# Edits to a minibinder against an ASCH domain-containing protein

A glutamate at the end of an acidic helix marks the site studied here, on an ASCH domain-containing protein from Chloroflexota. The binder was a 63-residue miniprotein. All structures and binding effects were calculated, and none was measured.

Target sequence: MELKAEVETFWQDYVDSLPPGQRKTDSYTAWYFGNNPRLANELGGLVTQGTKTATCSLLYEYEEEGESLPEAGQLSIITDYDGHPLCIIETVEVQLLPYNQVPAQFAWEEGEGDRSLEYWRQAHWNYFSPICTALGREASEDMPLVCERFRLVYRRPNK

Starting binder: MKKKTYYYYKLDPDNTLTVEILRLRSFRPPQYRVERLKNLTDEEIRSIIEAVERGEAPDLDVR

That glutamate, target Glu65, met the loop between the binder's second and third strands. The same loop placed Phe27 against target Ile131, Ala134 and Leu135, while the third strand paired with target Tyr28 and Ala30 through backbone hydrogen bonds. Each trial edited the template, the best binder up to that point.

## Arg28→Gly + Gln31→Gly + Arg36→Asp

This variant was predicted to bind far less tightly than the template. Loop residue Arg28 had contacted target Glu61, Tyr62 and Glu67. In the third strand, Gln31 had rested on target Thr29, and Arg36 had formed a salt bridge with target Glu8. No reliable pose emerged. Glycine removes side-chain contacts and aspartate could repel the acidic surface, but the effects were not separated.

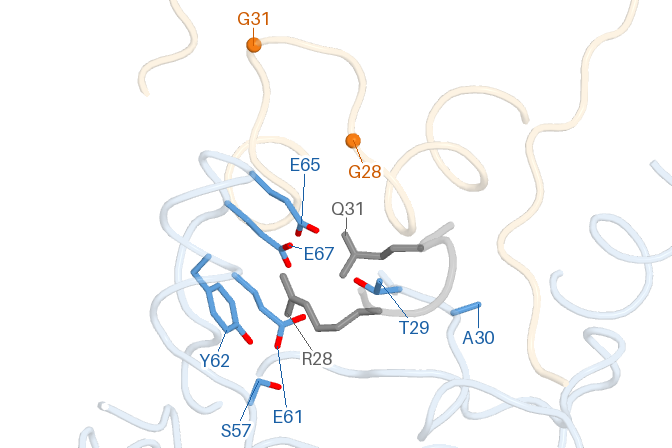
Arg28→Gly and Gln31→Gly laid onto the template's pose near target Thr29, Glu61, Tyr62 and Glu67, with old side chains gray, new ones orange and target residues blue. These views use one predicted model apiece and draw its polar contacts as dashes; some don't hold up in repeat predictions, and the text doesn't count them.

## Gln31→Pro + Tyr32→Leu + Arg36→Ile

Swapped into the template, these third-strand edits impaired predicted binding and left the pose uncertain. Binder Tyr32 had packed against target Lys4, Val7, Tyr28 and Ala30, and its backbone had paired with that alanine. Proline lacks an amide hydrogen and fits strands poorly, so Pro31 may have disturbed the neighboring pairing.

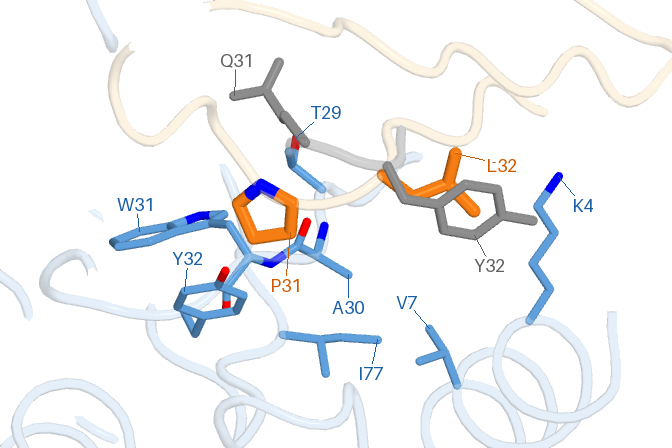
Tyr32→Leu and Gln31→Pro laid onto the template's pose near target Lys4, Val7, Thr29 and Ala30.

## Arg25→His

Tighter binding was computed for Arg25→His, which became the template. This loop position still packed against target Glu65, but its salt bridge to target Glu67 became a hydrogen bond. The compact imidazole may fit between these glutamates better than a long, flexible arginine.

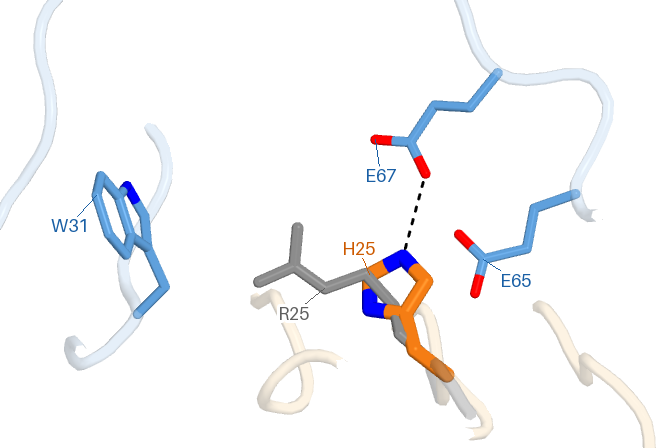
Arg25→His beside target Trp31, Glu65 and Glu67.

## Glu20→Asp + Pro29→Val + Lys38→Ser

The variant was expected to bind much less tightly than the template, and it could not be placed with confidence. Binder Glu20 and Lys38 had formed salt bridges with target Lys4 and Asp26, respectively, and Pro29 had lain against target Tyr32. Shorter side chains may have missed their partners, or the loop may have needed proline's rigidity.

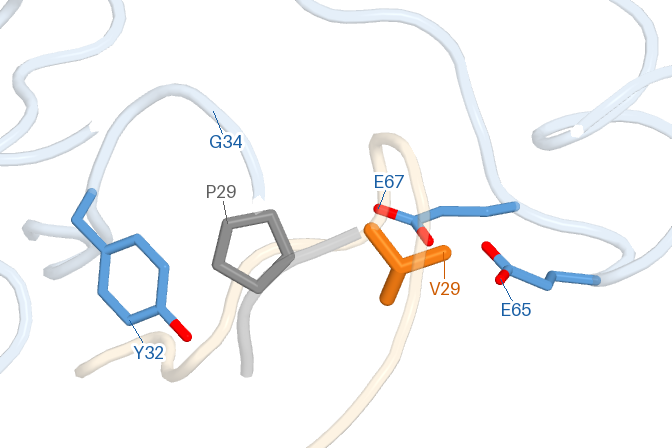
Pro29→Val laid onto the template's pose near target Tyr32 and Gly34.

## Phe27→Tyr + Val34→Ile + Arg36→Tyr

Introducing these edits sharply reduced predicted binding, with no dependable pose. Tyrosine brought a hydroxyl to the position facing the target's nonpolar Ile131, Ala134 and Leu135. Isoleucine added bulk where Val34 had packed on target Tyr28, and Tyr36 removed the charge that had paired with target Glu8. Any of these could have contributed.

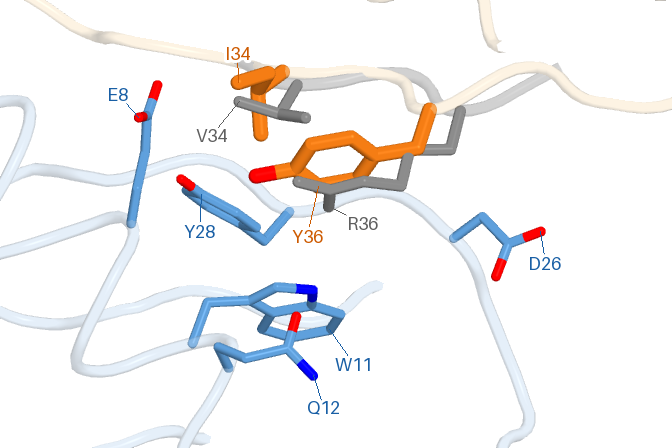
Arg36→Tyr and Val34→Ile near target Glu8, Trp11, Asp26 and Tyr28.

## Leu22→Tyr + Ser26→Arg + Glu35→Val

The calculation gave tighter binding for this combination, and all three edits were carried forward. Ser26 had by then only grazed target Glu65, whereas Arg26 bonded to it through its own backbone and also hydrogen-bonded to the backbone of target Ala134. Tyr22, in the second strand, gained packing against target Lys4. Val35 replaced a hydrogen bond to target Ser27 with packing, and binder Arg36 gained backbone pairing with target Asp26. Valine favors strands and may have steadied this extension, although no edit was tested alone.

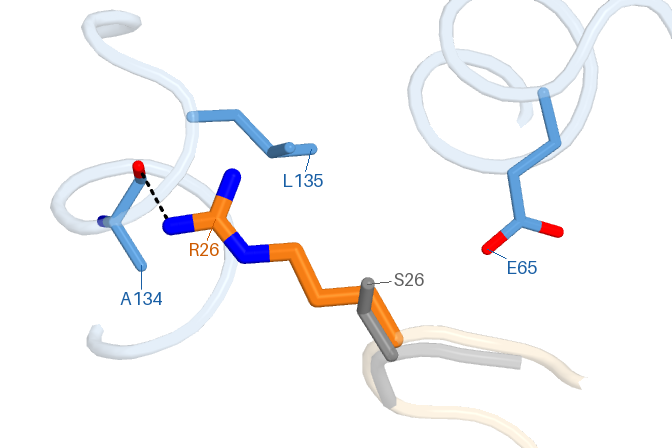
Ser26→Arg beside target Glu65, Ala134 and Leu135.

## Tyr8→Glu + Glu20→Tyr + Phe27→Val

This binder was modelled as binding less tightly than the template. Its Glu8 gained a salt bridge to target Lys4, and its Tyr20 reached target Lys4 and Glu8. Val27, however, kept only target Leu135 of phenylalanine's partners, and binder Arg36 lost its salt bridge. The reduced nonpolar packing may have outweighed the additions.

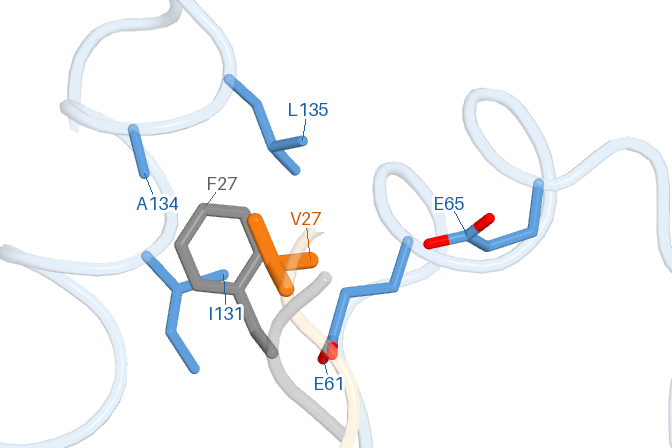
Phe27→Val near target Ile131, Ala134 and Leu135.

## Glu20→Tyr + Tyr32→Leu + Arg36→Ile

Placed in the template, these edits boosted predicted binding and were retained. Glu20, in the second strand, had lacked a steady contact, whereas Tyr20 packed on target Lys4 and Glu8 and hydrogen-bonded to the latter. Leu32 and Ile36 gave up side-chain contacts but preserved backbone pairing with target Ala30 and Asp26. Binder Lys10 took over the salt bridge to target Glu8, binder Arg23 gained bonds to target Glu65 and Glu67, and Tyr22 lost its contact.

Leu32 and Ile36 had earlier accompanied Pro31, so their acceptance here cast suspicion on the proline, although the template had since changed.

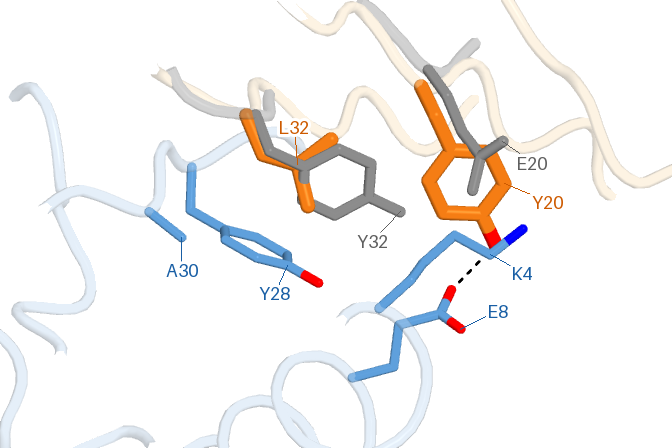
Tyr32→Leu and Glu20→Tyr beside target Lys4, Glu8, Tyr28 and Ala30.

## Arg26→Leu + Arg28→Tyr + Leu32→Gln

Weaker binding was computed for this set. Leu26 lost the bonds to target Glu65 and Ala134. Tyr28 of the binder packed on target Glu61 and Glu65, but gave up target Tyr62 and the salt bridge to target Glu67. Gln32 kept the strand pairing. Removing two positive charges from a loop facing glutamates was a plausible cause.

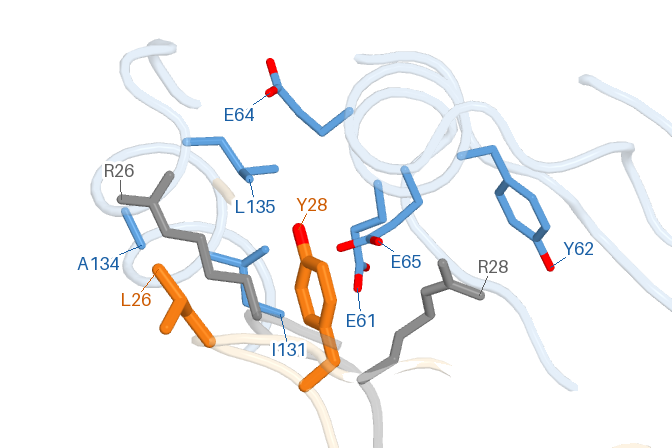
Arg28→Tyr and Arg26→Leu near target Glu61, Tyr62, Glu65 and Ala134.

## Phe27→Val

The Phe27→Val variant was predicted to bind less tightly than the template. Valine touched target Glu61 and Leu135 but no longer reached Ile131 or Ala134. Tested alone, the edit suggested that this nonpolar patch needed a larger side chain, and it could account for the earlier decline that included Val27.

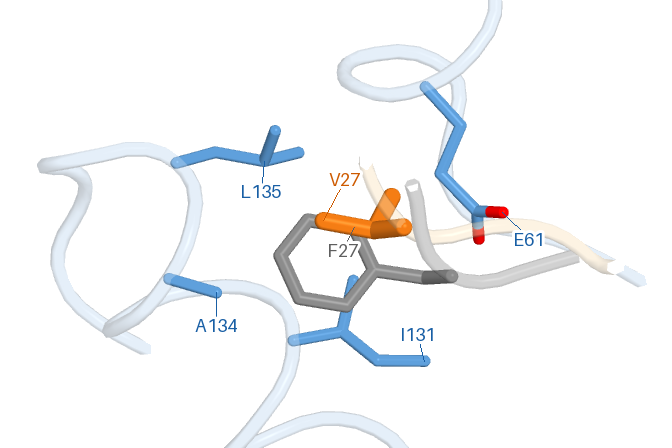
Phe27→Val beside target Glu61, Ile131, Ala134 and Leu135.

## Lys3→Asn

Swapped into the template, Lys3→Asn left predicted binding essentially unchanged and was not kept. The lysine, near the binder's N-terminus, had made no lasting contact. Asparagine touched target Glu65, apparently too peripherally to matter.

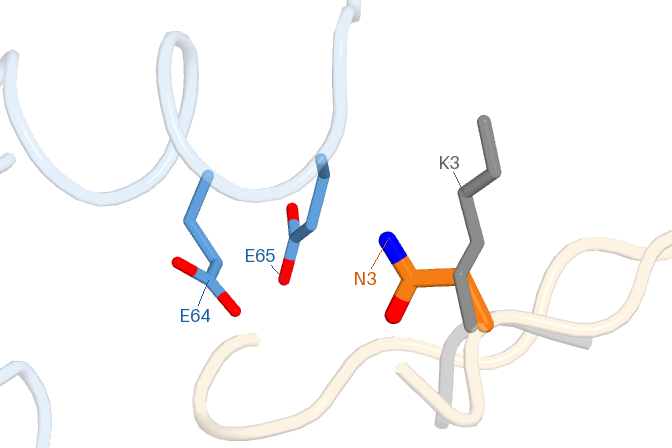
Lys3→Asn near target Glu64 and Glu65.

## Tyr8→Glu

Computed binding was about the same with Tyr8→Glu, and the template stood. This first-strand position went from no steady contact to a salt bridge with target Lys4. Surface salt bridges compete with water, which may explain the lack of benefit.

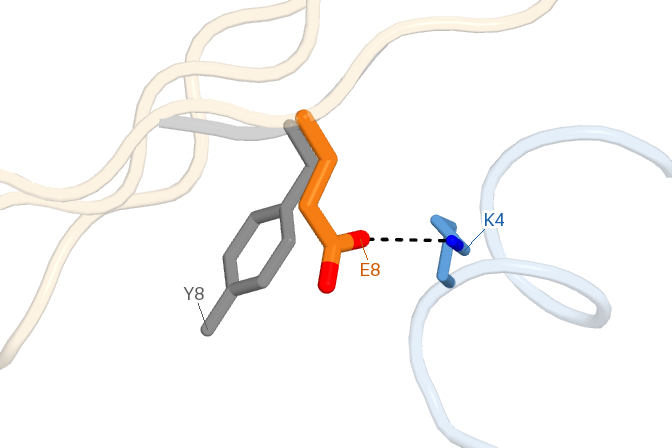
Tyr8→Glu beside target Lys4.

## Glu43→Ala

The Glu43→Ala variant was expected to bind about as tightly as the template and was not adopted. The position lay in the binder's helix, away from the interface, and neither side chain engaged the target.

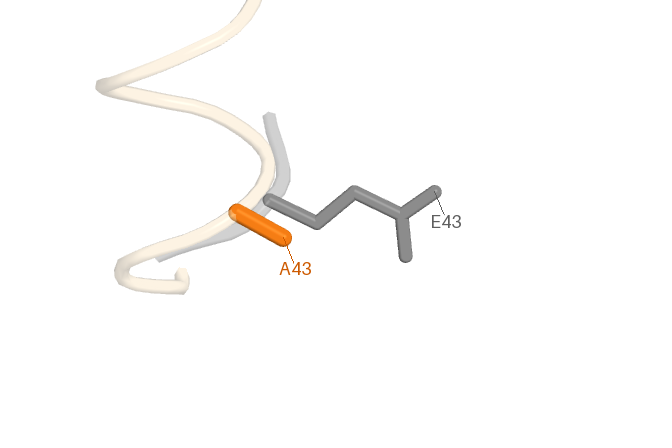
Glu43→Ala, with no target residue close enough to be drawn.

## Lys10→Arg

Introducing Lys10→Arg made no clear difference to predicted binding, so lysine remained. Both residues formed a salt bridge from the first strand to target Glu8, suggesting that either positive group would serve.

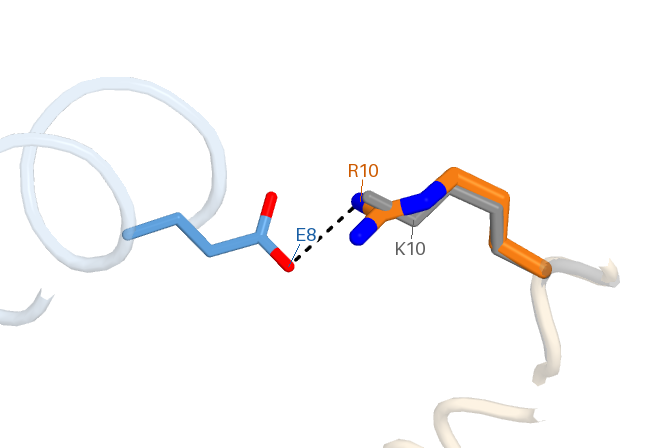
Lys10→Arg beside target Glu8.

## Lys4→Arg

The calculation gave similar binding for Lys4→Arg, which was not carried forward. Binder Lys4, in the first strand, had no stable partner, whereas arginine packed on target Glu65 and formed a salt bridge with it. As at position 3, an extra contact with this glutamate brought no evident gain.

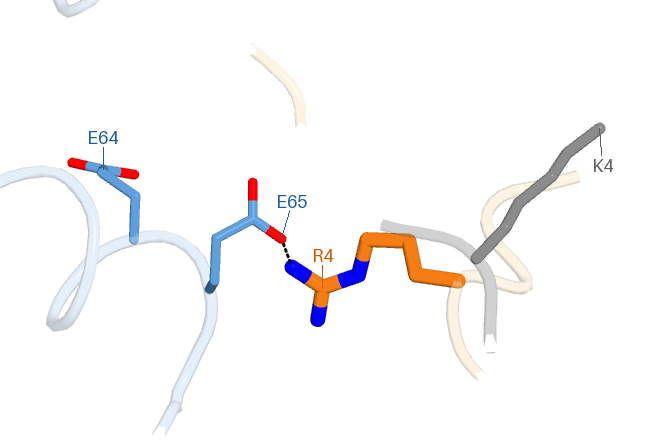
Lys4→Arg near target Glu64 and Glu65.

## Lys3→Phe + Pro29→Phe + Pro30→Ile

This variant was modelled as binding less tightly than the template. Both loop prolines had packed on target Tyr32. Phe29 reached target Leu3, Tyr32 and Gly83, Ile30 made only glancing contact, and Phe3 touched target Glu65. The pose shifted, and binder Arg23, His25 and Arg26 lost hydrogen bonds to target Glu65 or Glu67. The prolines may have held the loop in register with these glutamates.

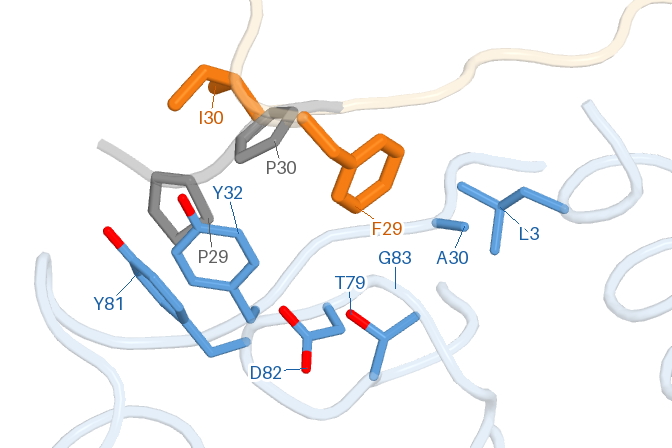
Pro29→Phe and Pro30→Ile near target Leu3, Tyr32 and Gly83, with the old binder laid onto the new pose.

## Arg33→Val

Placed in the template, Arg33→Val did not appreciably alter predicted binding and was not retained. Arginine had packed on target Thr29 from the third strand, while valine only brushed target Tyr28 and Thr29. This side-chain contact appeared dispensable.

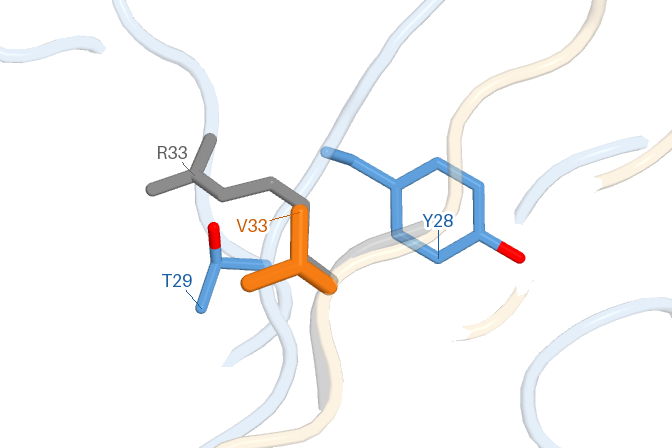
Arg33→Val near target Tyr28 and Thr29.

## Tyr20→Phe + His25→Arg + Leu32→Glu

Weaker binding was computed for these edits, and the template was kept. Phe20 retained its packing but lacked the hydroxyl that had bonded to target Glu8. Arg25 restored a salt bridge to target Glu67, while binder Arg23 lost its own. Glu32 preserved backbone pairing but brought negative charge to a largely acidic site. The decline agreed with the earlier preference for His25, without isolating it.

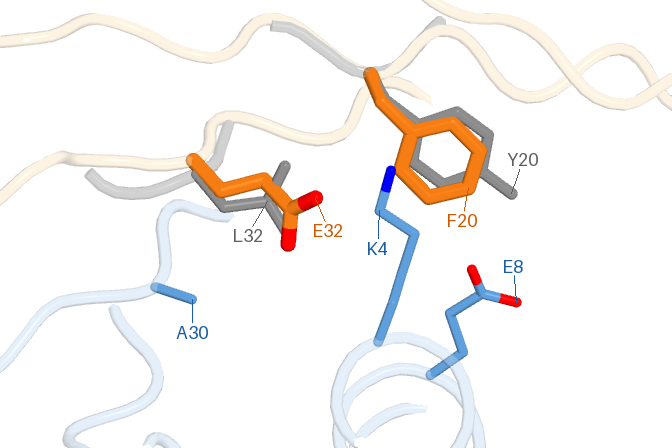
Leu32→Glu and Tyr20→Phe beside target Lys4, Glu8 and Ala30.

## The final binder

The best design carried Glu20→Tyr + Leu22→Tyr + Arg25→His + Ser26→Arg + Tyr32→Leu + Glu35→Val + Arg36→Ile. It was predicted to bind far more tightly than the starting binder, with a confidently modelled interface.

Final sequence: MKKKTYYYYKLDPDNTLTVYIYRLHRFRPPQLRVVILKNLTDEEIRSIIEAVERGEAPDLDVR

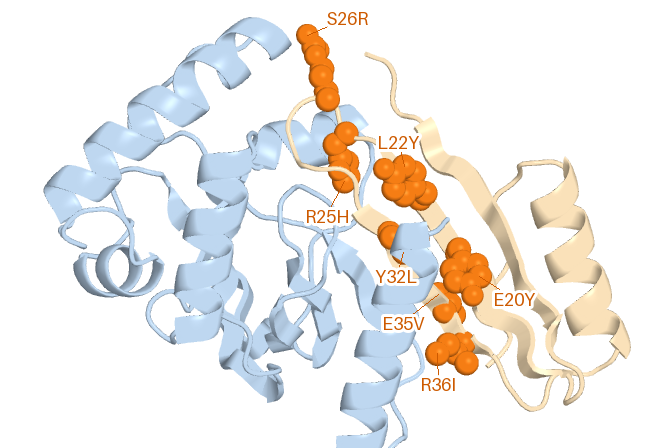
The final complex, with the target pale blue, the binder pale orange and side chains that differ from the start shown as orange spheres.

## What the predictions favor

The predictions favored a binder strand paired with target Asp26, Tyr28 and Ala30 through binder positions 36, 34 and 32. Isoleucine, valine and leucine served there, and the large original side chains at 32 and 36 were not required.

In the loop, the clearest preferences, each tested alone, were phenylalanine over valine at 27, covering target Ile131, Ala134 and Leu135, and histidine over arginine at 25, beside target Glu65 and Glu67. The best design also presented arginines at 23, 26 and 28 to the acidic region, and prolines at 29 and 30 to target Tyr32. Target Glu8 was met by a hydrogen-bonding tyrosine at binder position 20 and by lysine, or equally arginine, at 10.

The predictions argued against shrinking binder Phe27 and, on the weaker evidence of combined edits, against removing the loop's arginines or prolines or putting glycine or proline in the pairing strand. Extra contacts from the binder's N-terminal residues offered no clear predicted benefit.